# Designing a minibinder for a Chromatiaceae ATPase F subunit

The target is the F subunit of the vacuolar H+-transporting two-sector ATPase from Chromatiaceae.

Target sequence: MDAVFIGDEISAAGWRLAGLQCHVPPPTSAEVTALFQRVRDEAGLVLITAELAEQLSQRLLDEALRTQSPPTLVIADIRGRRQPADLAASLKRQLGLAE

Starting binder: SEKKRQLKLNLKLSQLLAKALYANRRALKAIIKESKDSGKDKDPEIARAIQIMRIIIKMLEKIMGRIDAFIAGAKAELAASGDDDD

The predicted pose of the binder on its target:
Amino acid sequence: MDAVFIGDEISAAGWRLAGLQCHVPPPTSAEVTALFQRVRDEAGLVLITAELAEQLSQRLLDEALRTQSPPTLVIADIRGRRQPADLAASLKRQLGLAE
Amino acid sequence: SEKKRQLKLNLKLSQLLAKALYANRRALKAIIKESKDSGKDKDPEIARAIQIMRIIIKMLEKIMGRIDAFIAGAKAELAASGDDDD
Repeated sequence: MDAVFIGDEISAAGWRLAGLQCHVPPPTSAEVTALFQRVRDEAGLVLITAELAEQLSQRLLDEALRTQSPPTLVIADIRGRRQPADLAASLKRQLGLAE
Repeated sequence: SEKKRQLKLNLKLSQLLAKALYANRRALKAIIKESKDSGKDKDPEIARAIQIMRIIIKMLEKIMGRIDAFIAGAKAELAASGDDDD
């Protein structure tokens, strides 16, 4: 069961050191969608940056986050963006637990 | 020197990733605890989300272990290579 990272090249360099399979697709809807759906069929965990997740239709992203099959997290860009002010609230929204 | 510079960059990047992983793991654990303390974990949909969060936590812990090992090894290598500069 493998964790897969989808995002920027700089972050990918670090995730590869941790043993993750990493993909750095062109930031277009077509390329990111095709990759995301392929990765979802094989990965045990998907980490995708917020920037690339924006390329997915909201319907596809919401479906992936609601079903969590496989587990999927949208993570902040560690170099260009600070963590959310309330990470727990953000995770609740991703997991469908937010009121 | 180029290898040493690259190791320092990889160390800095690994430390940033580790910080992010620890923050996410802590937040997921807090959500699970809150759900159990409030009794919301009896709702089947929330119970399923808790199971998913536990899977994510276990996977994050495996990744964290590898990053922590790399950080420890990189620090030791940089400390040792200080002798090589002389």

All structures and binding changes here are computed predictions, unconfirmed by measurement.

## Round 1: Ile31→Trp

Against the starting design, Ile31→Trp loses heavily on predicted affinity. On the binder's first helix, Ile31 rests against target Ala88 and Lys92. With tryptophan, the binder cannot be placed reliably, which suggests the large ring does not fit. The starting sequence remains the working design.

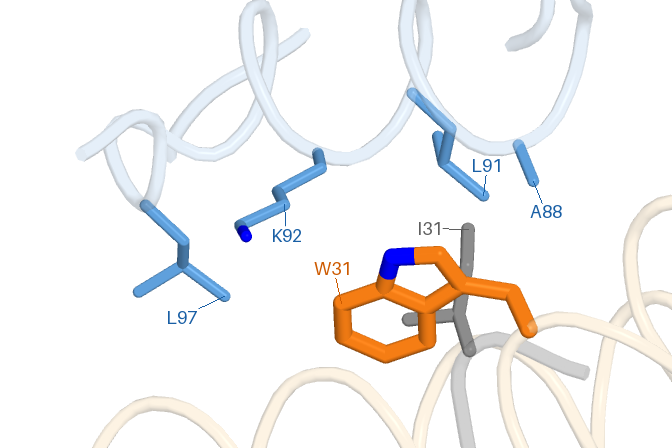
Ile31→Trp, with the old side chain in gray, the new one in orange, and target Ala88, Leu91, Lys92 and Leu97 in blue. In every panel, a dashed line is a polar contact in that particular model; the text goes by what most predictions agree on, which may be fewer bonds.

## Round 2: Ser14→Asn

The Ser14→Asn variant is predicted to bind worse. In helix 1, serine only grazes target Leu17, and asparagine brushes target Gly14, Leu17 and Ala18. A larger polar group may be poorly compensated for shedding water beside this nonpolar patch. Serine stays.

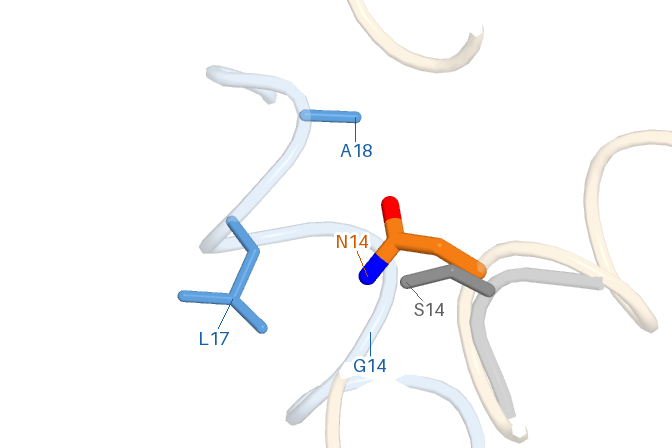
Ser14→Asn beside target Gly14, Leu17 and Ala18.

## Round 3: Ile63→Val

The computed result for Ile63→Val is a loss. Both side chains reach from helix 2 to target Trp15 and Leu20, but binder Arg48 loses its hydrogen bond to the backbone of target Arg66. The cost may therefore be indirect. Isoleucine stays.

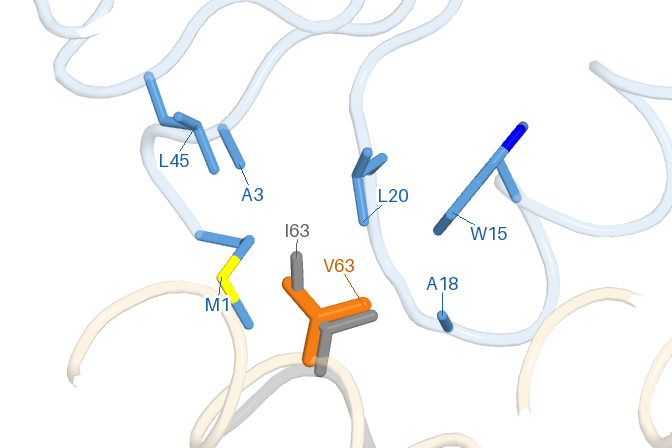
Ile63→Val among target Trp15, Ala18, Leu20 and Leu45.

## Round 4: Leu17→Trp

The Leu17→Trp variant shows poorer predicted binding. This helix 1 leucine nestles against target Gly14, Trp15 and Ile78. Tryptophan yields no dependable bound arrangement, perhaps because it overfills that space, and is discarded.

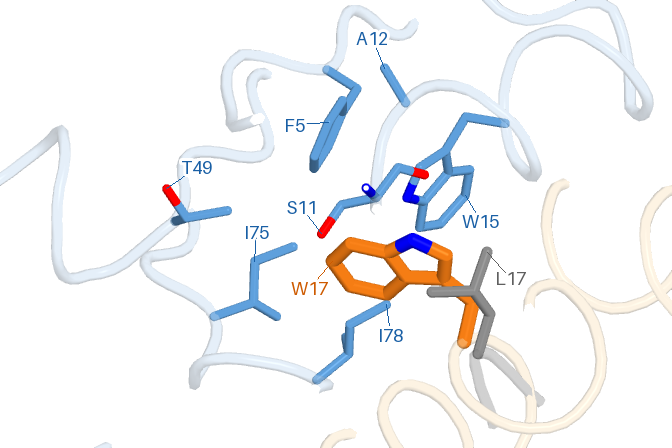
Leu17→Trp with target Phe5, Ser11, Trp15, Ile75 and Ile78.

## Round 5: Ala49→Lys

With Ala49→Lys, the binder is expected to bind more strongly than the working design. In helix 2, alanine meets only target Leu97. Lysine lies along target Leu95 and Leu97 and hydrogen-bonds to the target backbone at Arg66 and Leu95. It probably suits the site by offering both a hydrocarbon stem and an amino tip.

Binder Ile46 also gains contact with target Leu97, while binder Arg48 loses its bond to target Arg66. Lys49 joins the working design.

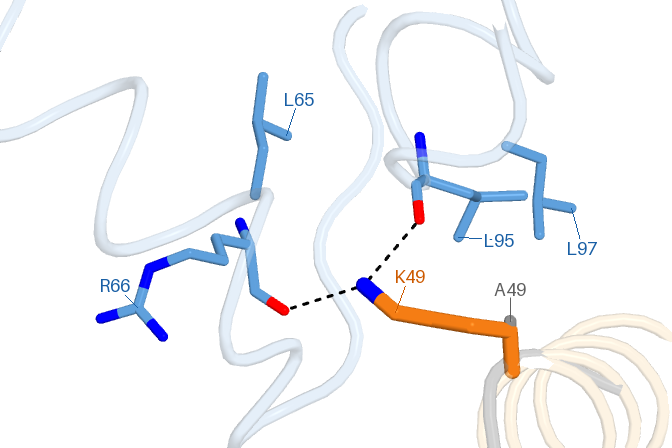
Ala49→Lys near target Leu65, Arg66, Leu95 and Leu97.

## Round 6: Ala20→Gln

The Ala20→Gln variant is predicted to associate with the target more readily than the working design. Alanine makes no lasting contact from this spot on helix 1, whereas glutamine hydrogen-bonds to the backbone of target Ala76. Its longer, amide-tipped side chain apparently bridges a gap, and it is carried forward.

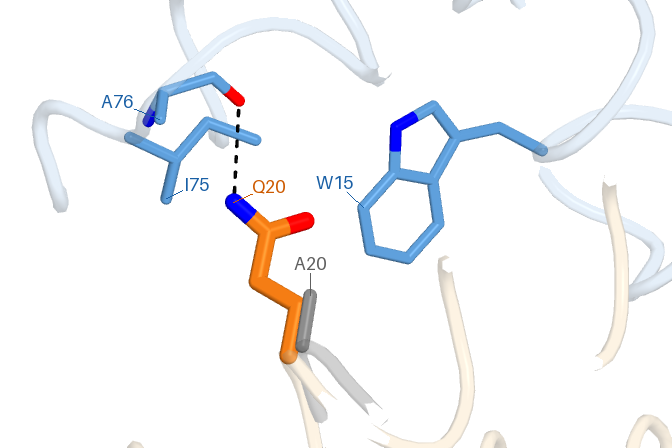
Ala20→Gln beside target Trp15, Ile75 and Ala76.

## Round 7: Met59→Tyr

Against the working design, Met59→Tyr wins on predicted affinity. The helix 2 methionine contacts target Ala3, Gly44 and Leu45. Tyrosine covers these plus target Met1, and binder Leu13 picks up target Ala13. A broad, rigid ring may cover this surface better than a flexible chain. Tyr59 is kept.

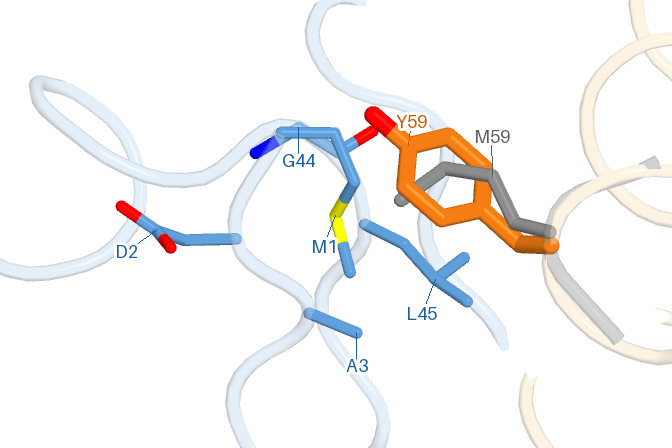
Met59→Tyr with target Met1, Asp2, Ala3, Gly44 and Leu45.

## Round 8: Leu21→Trp

The Leu21→Trp variant is predicted to bind far worse. Either residue on helix 1 meets target Trp15, and binder Ile52 even gains contact with target Pro71. These contacts do not explain the drop, though crowding between the tryptophans is plausible. Leucine stays.

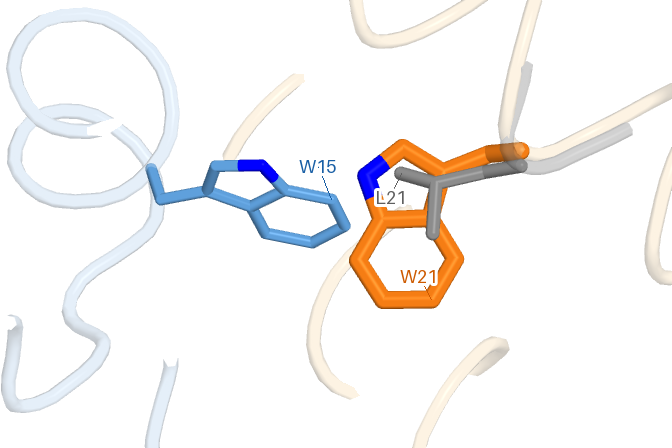
Leu21→Trp next to target Trp15.

## Round 9: Ile52→Val

The prediction for Ile52→Val is essentially no change. Both helix 2 side chains lean on target Gln68, so isoleucine's extra carbon seems dispensable. Binder Arg48 regains its hydrogen bond to the backbone of target Arg66 without a net benefit, and the working design keeps isoleucine.

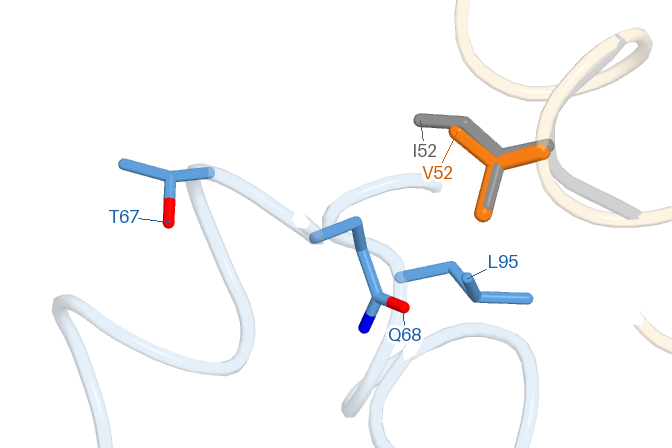
Ile52→Val near target Thr67, Gln68 and Leu95.

## Round 10: Tyr59→Phe

The Tyr59→Phe variant shows roughly unchanged binding in the model. Phenylalanine retains target Ala3, Gly44 and Leu45 while trading target Met1 for Asp2. Since only the hydroxyl is removed, the ring probably accounts for the earlier gain over methionine. Tyrosine remains.

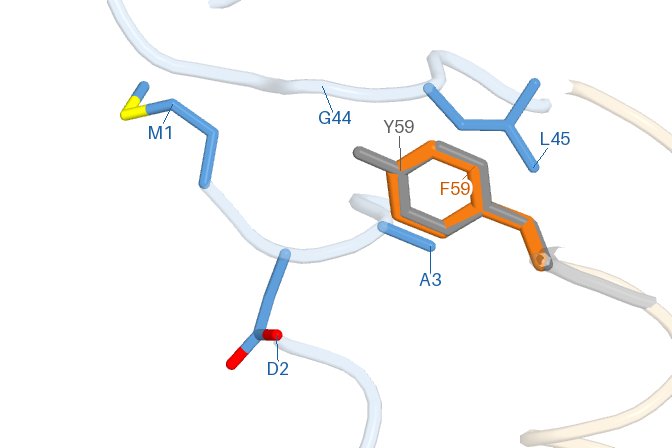
Tyr59→Phe with target Met1, Asp2, Ala3, Gly44 and Leu45.

## Round 11: Asn10→Glu

With Asn10→Glu, the binder is expected to bind about as strongly as the working design. Both helix 1 residues touch target Leu17, and the new charge finds no partner. Binder Leu13 loses target Ala13 at no evident cost. Asparagine stays.

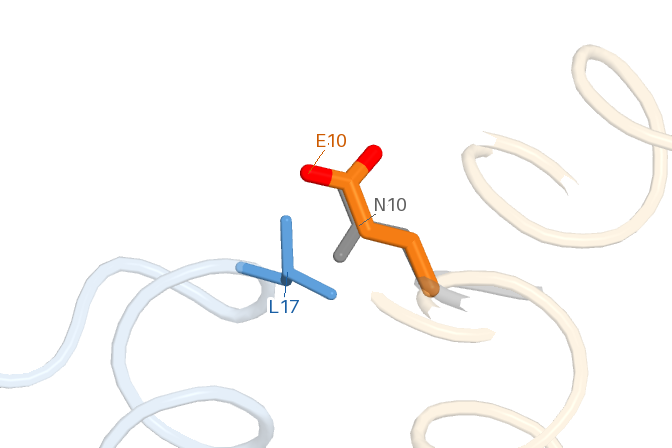
Asn10→Glu beside target Leu17.

## Round 12: Ile63→Val

On the updated working design, Ile63→Val is predicted to leave association about as favorable as before. Valine again preserves contact with target Trp15 and Leu20, and binder Ile52 gains target Pro71. The Arg48 bond lost in round 3 is already absent, which might help explain the different result: a substitution's effect can depend on the surrounding sequence. Isoleucine is retained.

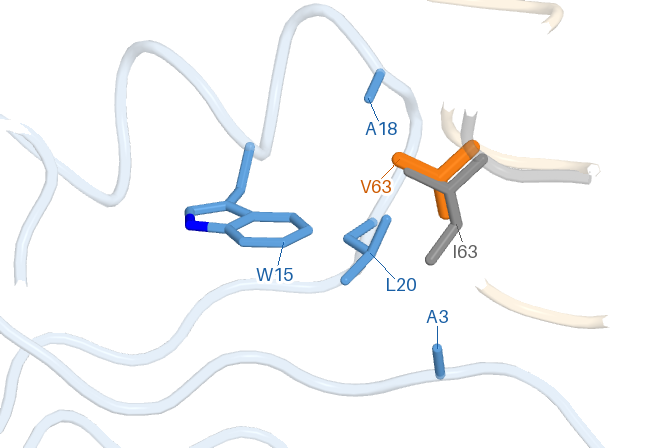
Ile63→Val among target Ala3, Trp15, Ala18 and Leu20.

## Round 13: Ile67→Asn

Against the working design, Ile67→Asn loses on predicted affinity. The helix 2 isoleucine sits against target Ala18, which asparagine hardly reaches, and the binder shifts. Binder Gln6 and Leu9 gain contacts, but binder Leu13 loses target Ala13, binder Leu17 loses target Gly14, and binder Gln20 loses its hydrogen bond. A hydrophobic residue here seems to hold the binder in register, and isoleucine stays.

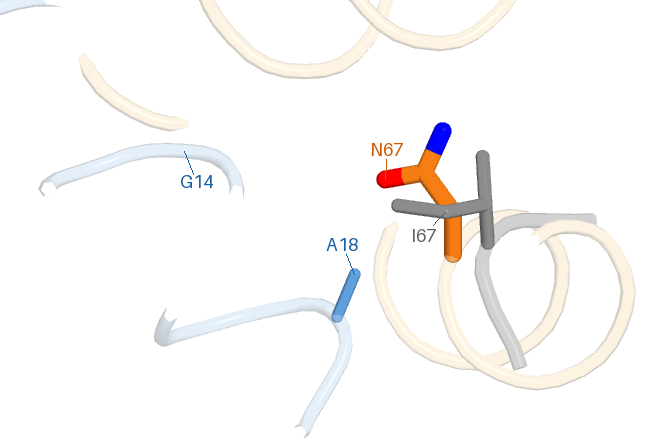
Ile67→Asn near target Gly14 and Ala18.

## Round 14: Ile31→Phe

The Ile31→Phe variant is predicted to bind much worse. Isoleucine now contacts target Ala88, Leu91 and Lys92. Phenylalanine keeps only Lys92 and reaches target Leu97, which binder Ile46 and Met53 cease to touch. As with tryptophan, a ring appears too bulky here, and the substitution is dropped.

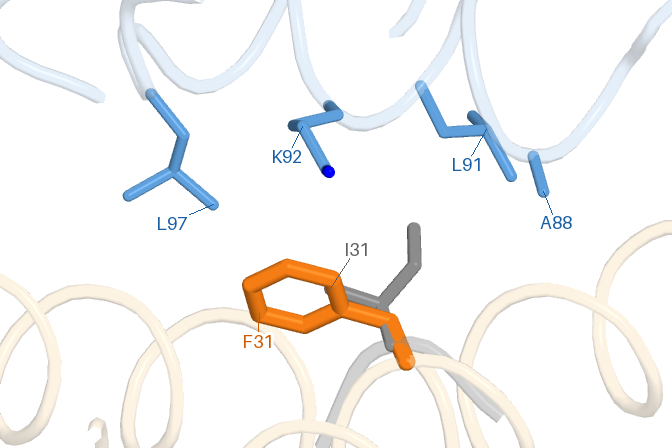
Ile31→Phe with target Ala88, Leu91, Lys92 and Leu97.

## Round 15: Leu17→Phe

The computed result for Leu17→Phe is a large loss. Phenylalanine keeps target Gly14 and Trp15 and adds target Ser11 and Ile78, while binder Lys62 forms a salt bridge with target Asp2. However, binder Leu13 loses target Ala13 and Ile78. The ring may gain its contacts by spoiling its neighbor's fit. Leucine stays.

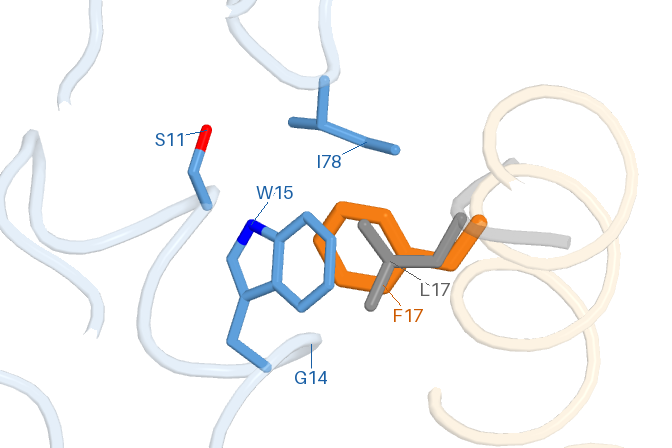
Leu17→Phe among target Ser11, Gly14, Trp15 and Ile78.

## Round 16: Lys62→Arg

The Lys62→Arg variant shows essentially unchanged predicted binding. Neither side chain engages the target consistently from this helix 2 position, so exchanging one positive residue for another probably alters little. Lysine remains.

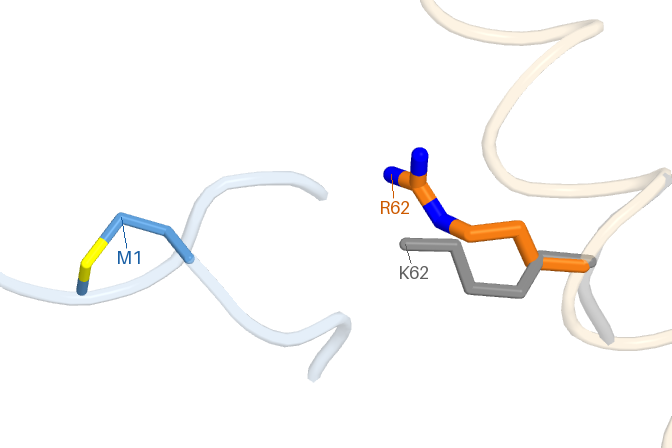
Lys62→Arg with target Met1.

## Round 17: Arg48→Trp

With Arg48→Trp, the binder is expected to bind about as tightly as the working design. From helix 2, arginine only skims target Arg66 and Thr67, while tryptophan settles against Thr67. There seems to be room for a ring but little reward, and arginine stays.

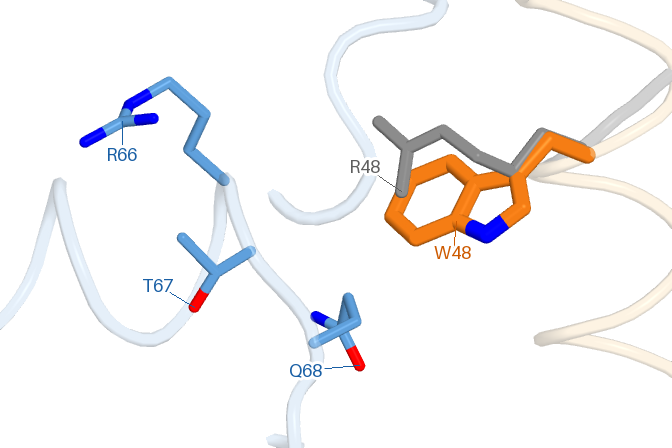
Arg48→Trp beside target Arg66, Thr67 and Gln68.

## Round 18: Leu16→Tyr

The Leu16→Tyr variant is predicted to associate less readily than the working design. Both helix 1 residues contact target Ile78, but with tyrosine present, binder Leu13 no longer does. The larger ring may disturb this shared packing. Leucine is retained.

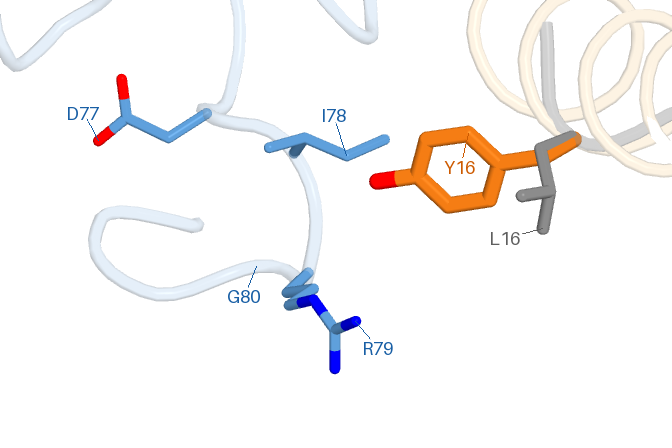
Leu16→Tyr near target Asp77, Ile78, Arg79 and Gly80.

## The final design: Ala20→Gln + Ala49→Lys + Met59→Tyr

The best design overall is predicted to bind far better than the start, with a confidently modelled interface.

Final binder: SEKKRQLKLNLKLSQLLAKQLYANRRALKAIIKESKDSGKDKDPEIARKIQIMRIIIKYLEKIMGRIDAFIAGAKAELAASGDDDD

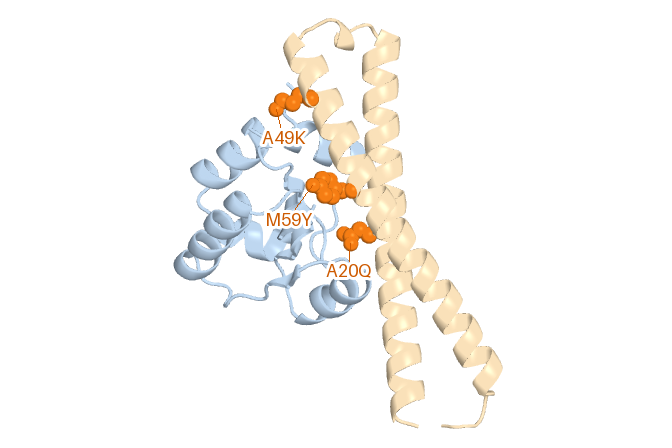
The final complex, with the target pale blue, the binder pale orange, and Ala20→Gln + Ala49→Lys + Met59→Tyr as orange spheres.

## What this target wants from a binder

The predictions favor a largely aliphatic core. Binder leucines 13, 16, 17 and 21 cover the target around Gly14, Trp15 and Ile78. Binder Ile31 fits against target Ala88, Leu91 and Lys92, beside a salt bridge from binder Glu34 to that lysine. On helix 2, Ile63 meets target Trp15 and Leu20, and Ile67 meets target Ala18.

Around this core, predicted affinity benefits from side chains that reach the target's backbone, namely glutamine at binder position 20 and lysine at 49. Position 59 favors an aromatic ring, either tyrosine or phenylalanine. Binder positions 10, 48, 52 and 62 tolerate the substitutions tried but gain nothing from them.

The predictions argue against tyrosine at binder position 16, tryptophan at 21, and phenylalanine or tryptophan at 17 and 31. Asparagine is disfavored at 14 and 67, and valine at 63 is at best neutral. Extra contact appears most useful when it leaves the neighboring hydrophobic packing intact.